# Editing a helical minibinder against a C-type lectin domain

The site on this C-type lectin domain-containing protein from Bifurcata poses a problem of mixed charge. Its loops put aspartates and glutamates close to arginines, beside short stretches of strand bearing serine, asparagine and tyrosine. All of these are comfortable in water, so a binder has to replace the hydration it strips away without bringing like charges together.

Target sequence: MYCNNRPICTNNTHTHNTHTISILPAVLPSPSTPTECCPDGWIGYQRKCYYFSDSDRNWTSSQNYCASFDASLVVIDSEEEMSFLRRYKGAADHWIGLQRMNDQEPWKWINGTIFNNWFEIRGGGESAYINHEGVASSSGHREEPWICSKPVHKSERTVDN

Starting binder, 83 residues: FSEEDRARLARLADGIIQERRSLLRKEERYAAEYRAAGGDEKDPEVQRLLRLVENAGQLFLEAINAYDEGFREALEDAARRQQ

Here is the predicted structure of the unmutated complex.
């Protein structure tokens, strides 16, 4: 098992991993346990990696940024994830991966899933952002910070072909 | 107006409220950074903040114009259904 460059992600010993697979509960997670890791500058939470931008872009440019890291604007799957994002983002509004064609069409997540209305989206725009109260919408031409997400990549890899 | 028409108009009105709240929060953030920088207009950081405020204001006006057009369209659609 290994993770590029990060002690928290790297088990830089090849594989004592059979120990961890069989469970070492009283010991902290063994280095031989598969670990999940995120790129430098990304934040790990519940098996996802998140990037909170330092700059502002319109919605499309934000999504293109995320895609260049094999990620997308964040897709929010749970209330726990929502609460984490609202807390960690700080005061600024941030683009998320939720759009609609117009105010009469259903919202869709960037991954293609139709939004099932498990939270309210305020406003009349076509692109969604998260603020400190929840989710609102605006024209995607507004420049905002943004949040990318992608699944953690399992850092354990055997040396073989 | 039907209930659907009223809901559409209410959502558009909420849109303006959300745009204004977002702009105010941005302005508060930039104003705080401006005060922390000491307000010297020759300071490059102050110049950056002044540009950010101007850009936010311009984008807000563009958003308001789009919502005004949306209101006009919704009212015209409702009027056509009355005929």
């Amino acid at each position: 098992m290994y993770c590029n460059n990060r002690p928290i992600c790297t088990n830089n010993t090849h594989t004592h991993n059979t120990h961890t697979i069989s469970i070492l509960p009283a010991v902290l997670p063994s280095p031989s346990t598969p670990t999940e890791c995120c790129p430098d500058g990304w934040i790990g939470y519940q098996r996802k990696c998140y990037y909170f931008s330092d700059s502002d872009r319109n919605w499309t440019s934000s999504q293109n940024y995320c895609a260049s890291f094999d990620a997308s604007l964040v897709v929010i799957d749970s209330e726990e994830e929502m609460s984490f994002l609202r807390r960690y983002k700080g005061a600024a509004d941030h683009w998320i991966g939720l759009q609609r064609m117009n105010d009469q069409e259903p919202w869709k997540w960037i991954n293609g899933t139709i939004f099932n209305n498990w939270f309210e989206i305020r406003g009349g725009g076509e692109s969604a952002y998260i603020n400190h109260e929840g989710v609102a919408s605006s024209s995607g031409h507004r420049e905002e910070p943004w949040i990318c997400s992608k699944p953690v990549h399992k850092s354990e890899r055997t040396v073989d072909n | 107006f039907s209930e659907e028409d009223r809901a559409r108009l209410a959502r558009l009105a909420d849109g303006i409220i959300q745009e204004r709240r977002s702009l105010l929060r941005k302005e508060e953030r930039y104003a705080a950074e401006y005060r922390a920088a000491g307000g010297d207009e020759k300071d490059p950081e102050v110049q950056r903040l002044l540009r950010l405020v101007e850009n936010a204001g311009q984008l807000f006006l563009e958003a308001i114009n789009a919502y005004d057009e949306g209101f006009r369209e919704a009212l015209e659609d409702a009027a056509r259904r009355q005929q």

Structures and outcomes here are computed rather than measured, with each edit's effect inferred from the predicted interface. Every candidate is built on the best design so far, the incumbent, and compared with it.

At the start, the binder's first helix makes most of the contacts. Its R8, D14, E19, K26 and R29 form salt bridges with the target's D103, R122, R142, E144 and D56, respectively. From the second helix, Y67 rests against target G124.

## L12R

L12R is expected to hurt badly. The binder's L12, in the first helix, only grazes target D103, and an arginine there might seem a natural partner for the carboxylate. Yet the model can no longer place the binder with confidence. So faint a contact does not explain the loss, though the leucine may help support the binder's own helices.

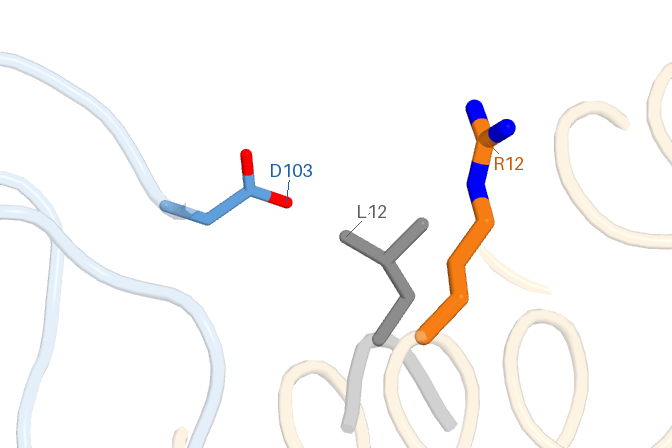
L12R beside target D103, with the old side chain in gray, the new one in orange and target residues in blue. Dashes in these pictures mark polar contacts in a single prediction; the text goes by what most predictions agree on, which may be fewer bonds.

## R11M + E19Q + L59M + Y67F

Together these edits are expected to do serious harm, and no reliable binding mode emerges. The binder's R11 and L59 only skim the target, and phenylalanine keeps the ring that Y67 lays on target G124. E19 has more to lose: it hydrogen-bonds to target S138 and forms a salt bridge with R142, which neutral glutamine cannot do. That makes E19Q a suspect, although it is not tested alone.

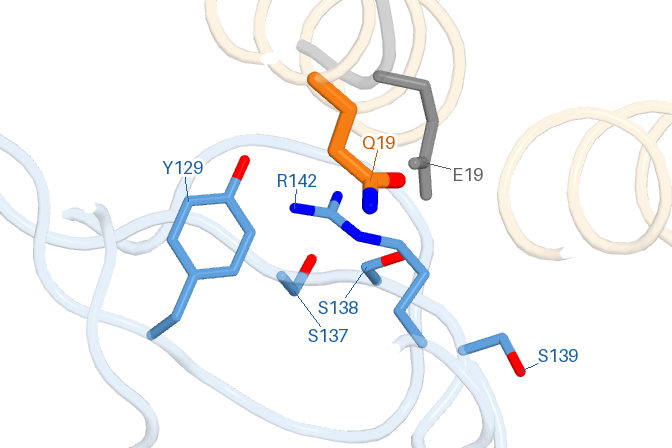
E19Q, overlaid on the earlier pose, near target Y129, S138 and R142.

## L12R + S22Y + R25V + Y30R

The expectation for this candidate is a large loss. The binder's small S22, which hydrogen-bonds to target D93 and R142, becomes a bulky ring, while R25 and Y30 give up light contacts around target D93 and D56. The placement becomes uncertain, but L12R does that by itself, so we learn little about the other edits.

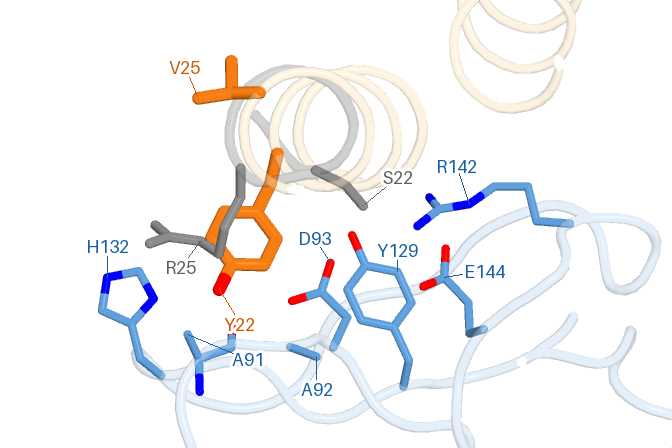
S22Y + R25V, overlaid on the earlier pose, near target D93, Y129, R142 and E144.

## D14K

Changing D14 to lysine is expected to hurt severely. The binder's aspartate pairs with target R122 and hydrogen-bonds to the backbone of G123. Lysine puts a positive charge in front of that arginine, and no dependable complex is predicted. The likely cause is an attraction turned into a repulsion.

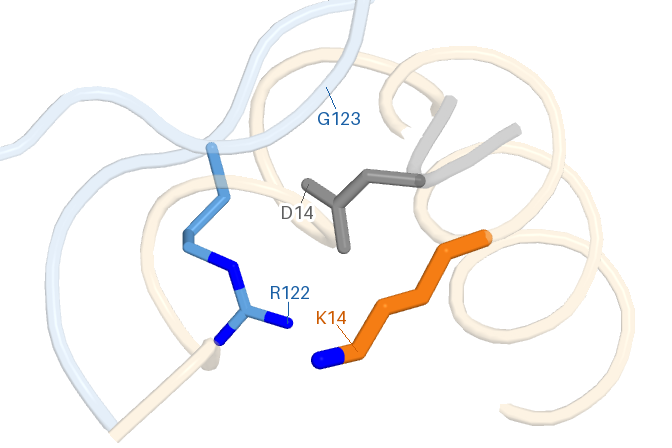
D14K, overlaid on the earlier pose, beside target R122 and G123.

## E19A

E19A is also expected to hurt a great deal. Alanine cannot keep the binder's hydrogen bond to target S138 or its salt bridge with R142, and the docking becomes unreliable. Since alanine suits a helix and adds no bulk, the missing carboxylate is the simplest explanation.

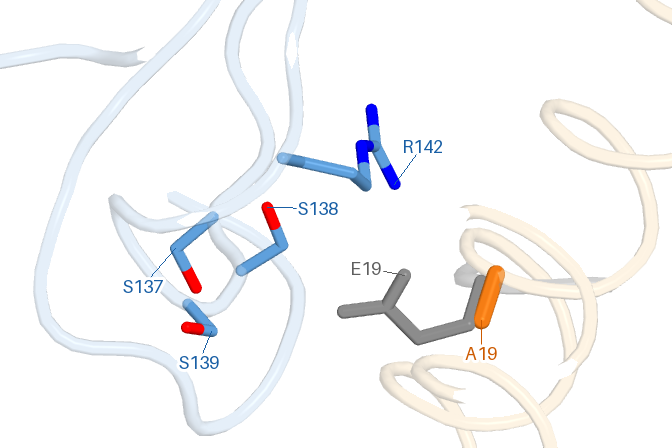
E19A beside target S137, S138, S139 and R142.

## Q58M + L59S

This pair is expected to help, and the candidate becomes the incumbent. Both positions lie in the binder's second helix. Position 58 has no lasting contact with the target before or after. L59 brushes target H141, R142 and E143, whereas S59 brushes only R142, and the binder's Y67 loses its packing on target G124.

These contacts do not account for the gain. A small polar side chain may sit more easily than leucine beside a charged loop, but the two edits cannot be separated.

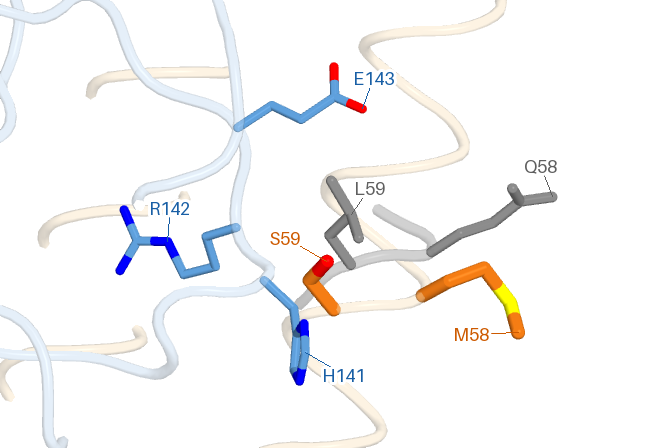
Q58M + L59S near target H141, R142 and E143.

## E19Y

A large setback is expected from E19Y. The binder's E19 still links target S138 and R142 in the incumbent, and with tyrosine the model finds no convincing arrangement. A phenol can hydrogen-bond and stack against arginine, but here that apparently cannot replace a negative charge. Its bulk may add to the trouble.

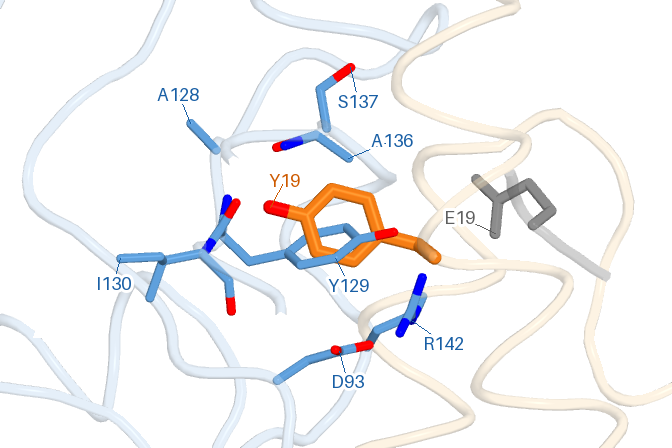
E19Y, overlaid on the earlier pose, near target D93, Y129, S137 and R142.

## E19K + E62G

These two edits are expected to hurt heavily, leaving the binder's position unresolved. E19K turns the partner of target R142 into a like charge. The binder's E62 has no consistent target contact, though glycine could loosen the second helix. The other results at position 19 suggest that losing the acid would be enough.

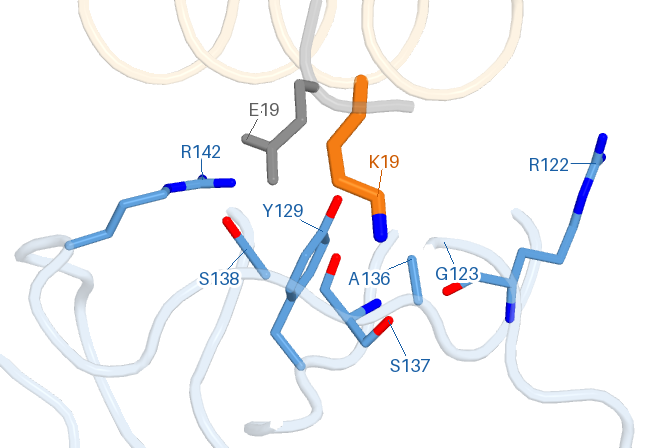
E19K, overlaid on the earlier pose, near target R122, Y129, S138 and R142.

## R29P

Proline in place of R29 is expected to be very damaging. The binder's arginine forms a salt bridge with target D56 and lies against P145. Proline removes that side chain, along with a backbone NH that the first helix would use. No trustworthy complex remains, and either the lost contacts or a distorted helix could be responsible.

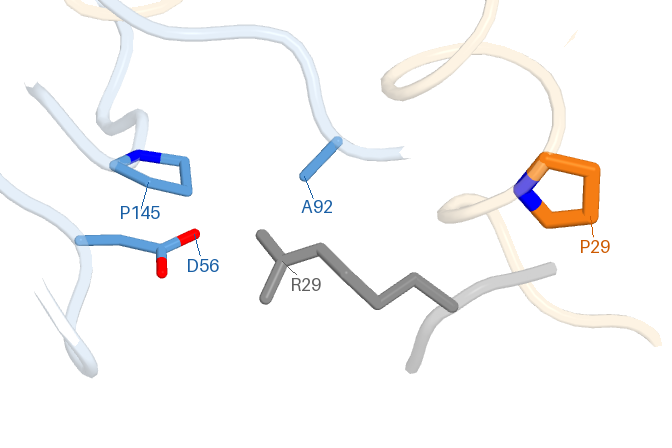
R29P, overlaid on the earlier pose, near target D56, A92 and P145.

## D14R + Q18R + E19Q + Y30F

The combination is expected to hurt considerably. The binder's D14 and Q18 both touch target R122, so these edits bring two arginines up to another. E19Q removes the charge facing target R142, and Y30F removes a hydroxyl that, in this incumbent, hydrogen-bonds to target D56. With so many plausible causes, the loss of a defined binding mode cannot be assigned to one.

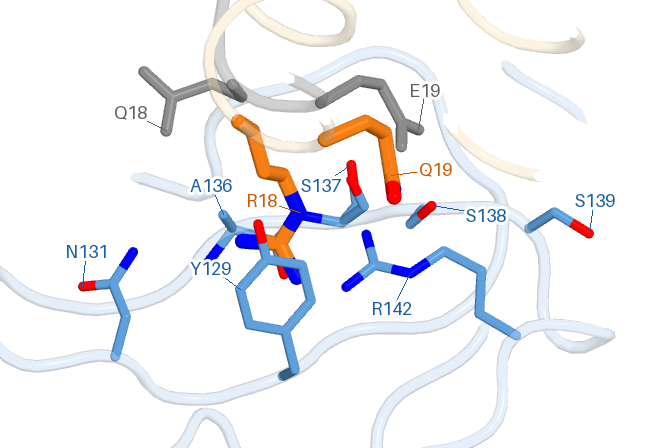
Q18R + E19Q, overlaid on the earlier pose, near target Y129, N131, S138 and R142.

## R21W + L52M

Here the expected effect is strongly harmful. The binder's R21 sits near the like charge of target R122, but also forms a salt bridge with E133. Tryptophan removes repulsion and attraction together and adds a large ring. L52M is a milder swap in the second helix, at the fringe of target D56 and E143. The model cannot settle on a placement, perhaps because of the tryptophan, though neither edit is isolated.

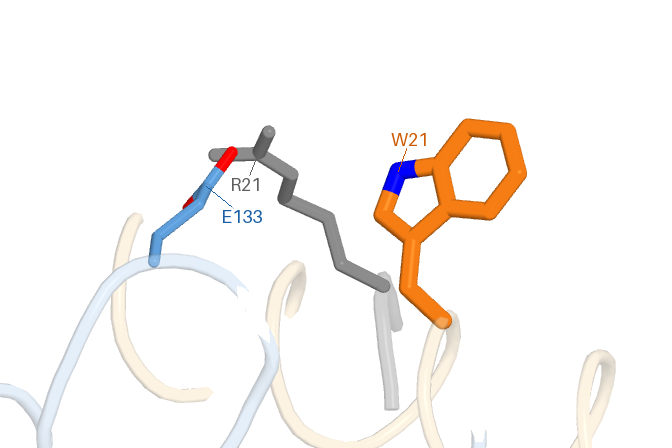
R21W, overlaid on the earlier pose, beside target E133.

## Y30N

Y30N alone is expected to hurt sharply. The binder's tyrosine hydrogen-bonds to target D56, and with asparagine the docking is in doubt. Asparagine can donate a hydrogen bond, but it is much shorter and less suited to a helix, so reach or local structure may be what is lost.

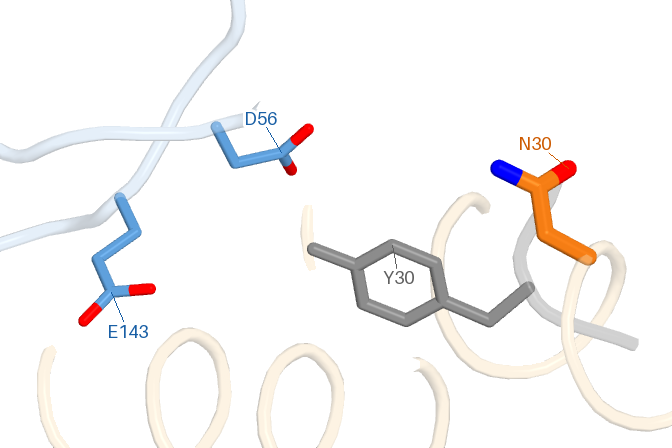
Y30N, overlaid on the earlier pose, near target D56 and E143.

## S22Q

Substantial harm is expected from S22Q. The binder's serine hydrogen-bonds to target D93 and R142. Glutamine could in principle do the same, yet it yields no credible complex. Its extra length probably crowds a tight spot, a reading that also fits the earlier tyrosine.

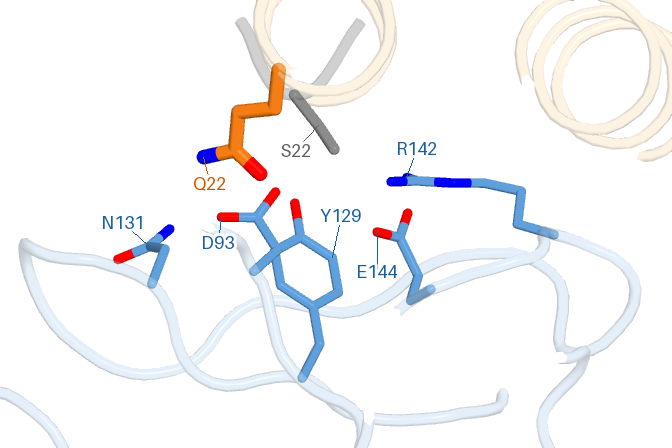
S22Q, overlaid on the earlier pose, among target D93, Y129, R142 and E144.

## Y30H + Y67R

Replacing both tyrosines is expected to hurt greatly. In the incumbent, the binder's Y30 hydrogen-bonds to target D56 and Y67 to the backbone of target G124. Histidine is shorter than tyrosine, while arginine trades a rigid ring for a flexible charge. The binder loses its defined placement, which agrees with Y30N but leaves the role of Y67 open.

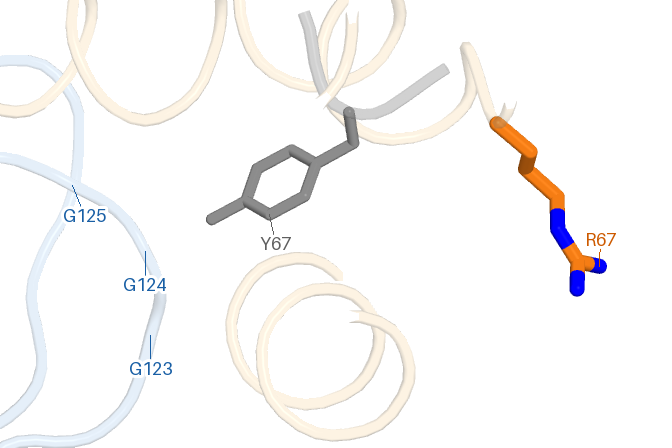
Y67R, overlaid on the earlier pose, beside target G123, G124 and G125.

## G70A

G70A is expected to help a great deal, and it is carried forward. Neither glycine nor alanine at this position in the second helix keeps any contact with the target, but the binder shifts on the site. Its R8 regains the salt bridge with target D103, and now hydrogen-bonds to and packs against Q104. In exchange, Q18 loses its packing on target R122, S22 its hydrogen bond to target D93, and K26 its hydrogen bond to the backbone of target E143.

The effect appears to be indirect. Alanine favors a helix far more than glycine does, and its methyl group may steady the binder in a shape that fits better.

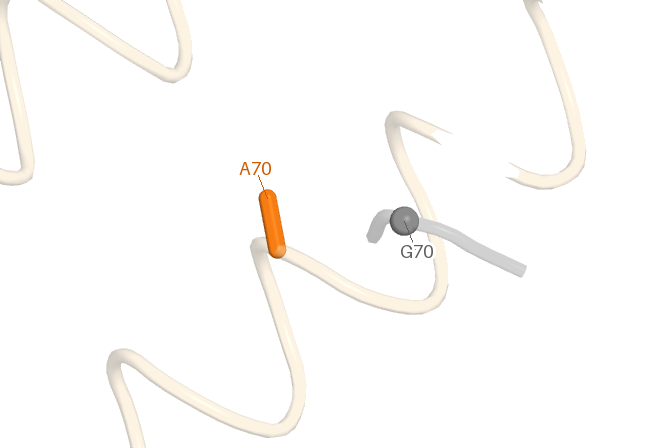
G70A, with no target residue close enough to be drawn.

## F1M + E19D + S22V + E62A

This set is expected to help, giving a new incumbent. The binder's D19 keeps the hydrogen bond to target S138 and the salt bridge with R142, so a shorter acid can serve. In the shifted pose, S22 hydrogen-bonds to target R142 and E144. Valine gives up those bonds but still packs on R142, suggesting that compactness matters more here than polarity.

E62A gives up hydrogen bonds to target S139 and H141, leaving only a light touch on S139, and position 1 stays clear of the target. Elsewhere, the binder's K26 recovers its bond to the backbone of target E143 and escapes the like charge of R142. The binder's A56 now packs on target R142, while R29 loses its salt bridge with target D56. No single edit can claim the net gain.

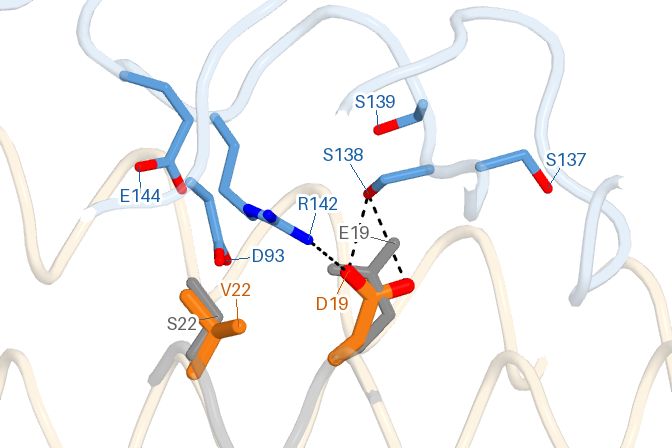
E19D + S22V near target D93, S138, R142 and E144.

## R21L + S59I

These edits are expected to make little difference, so the incumbent stays. By now the binder's R21 only grazes target E133, and leucine makes no lasting contact. S59 hydrogen-bonds to target S139 and the backbone of R142, and isoleucine trades those bonds for packing across S139, H141 and R142.

Around it, the binder's N55 switches from target E143 to H141 and R142, M58 loses its packing on target H141, and D14 regains its bond to the backbone of target G123. Gains and losses may simply cancel.

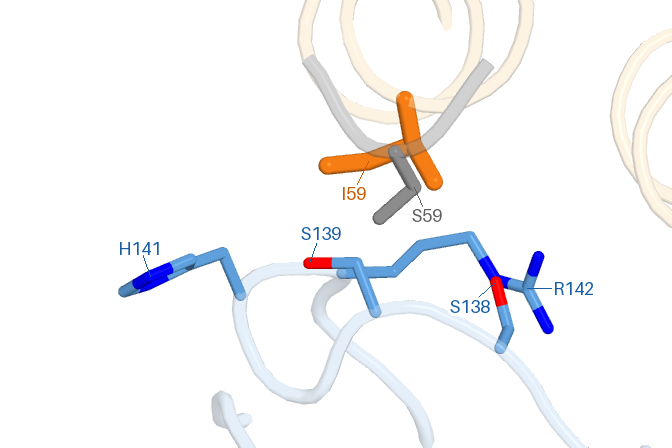
S59I beside target S138, S139, H141 and R142.

## The best design

The best design carries F1M + E19D + S22V + Q58M + L59S + E62A + G70A. Its interface is predicted with confidence, and it is expected to be a large improvement on the start.

Final sequence: MSEEDRARLARLADGIIQDRRVLLRKEERYAAEYRAAGGDEKDPEVQRLLRLVENAGMSFLAAINAYDEAFREALEDAARRQQ

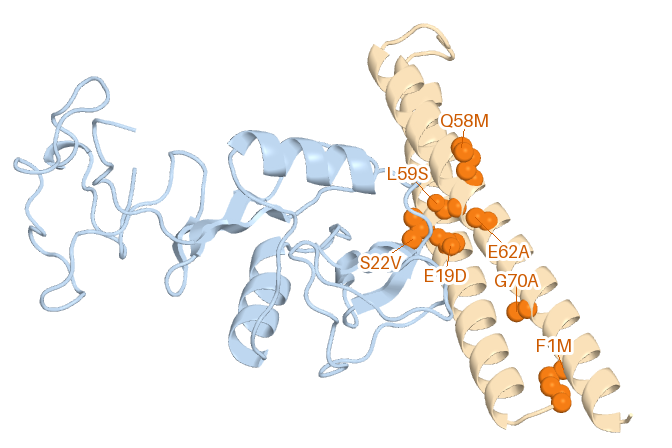
The final complex, with the target in pale blue, the binder in pale orange and side chains that differ from the start as orange spheres.

## What this target wants from a binder

The predictions favor an interface built around the target's R142 and its neighbors. Binder position 19 wants an acid, aspartate or glutamate, linking target R142 and S138. Position 22 wants a compact side chain, serine or valine. From the second helix, the binder's A56 and S59 pack on target R142 and M58 on H141, with isoleucine apparently tolerated at 59.

Around that center, the predictions favor matched charges. The binder's D14 meets target R122, while its R8, R25, K26, R48 and R51 pair with the target's D103, D93, E144, D56 and E143, respectively. Of these, only position 14 is tested alone. The binder's Q18 and N55 add hydrogen bonds to target Y129 and E143. Away from the target, alanine is strongly preferred to glycine at binder position 70.

The predictions argue against a positive charge at binder positions 12 or 14, removing the acid at 19, a long side chain at 22, proline at 29 and shortening the tyrosine at 30.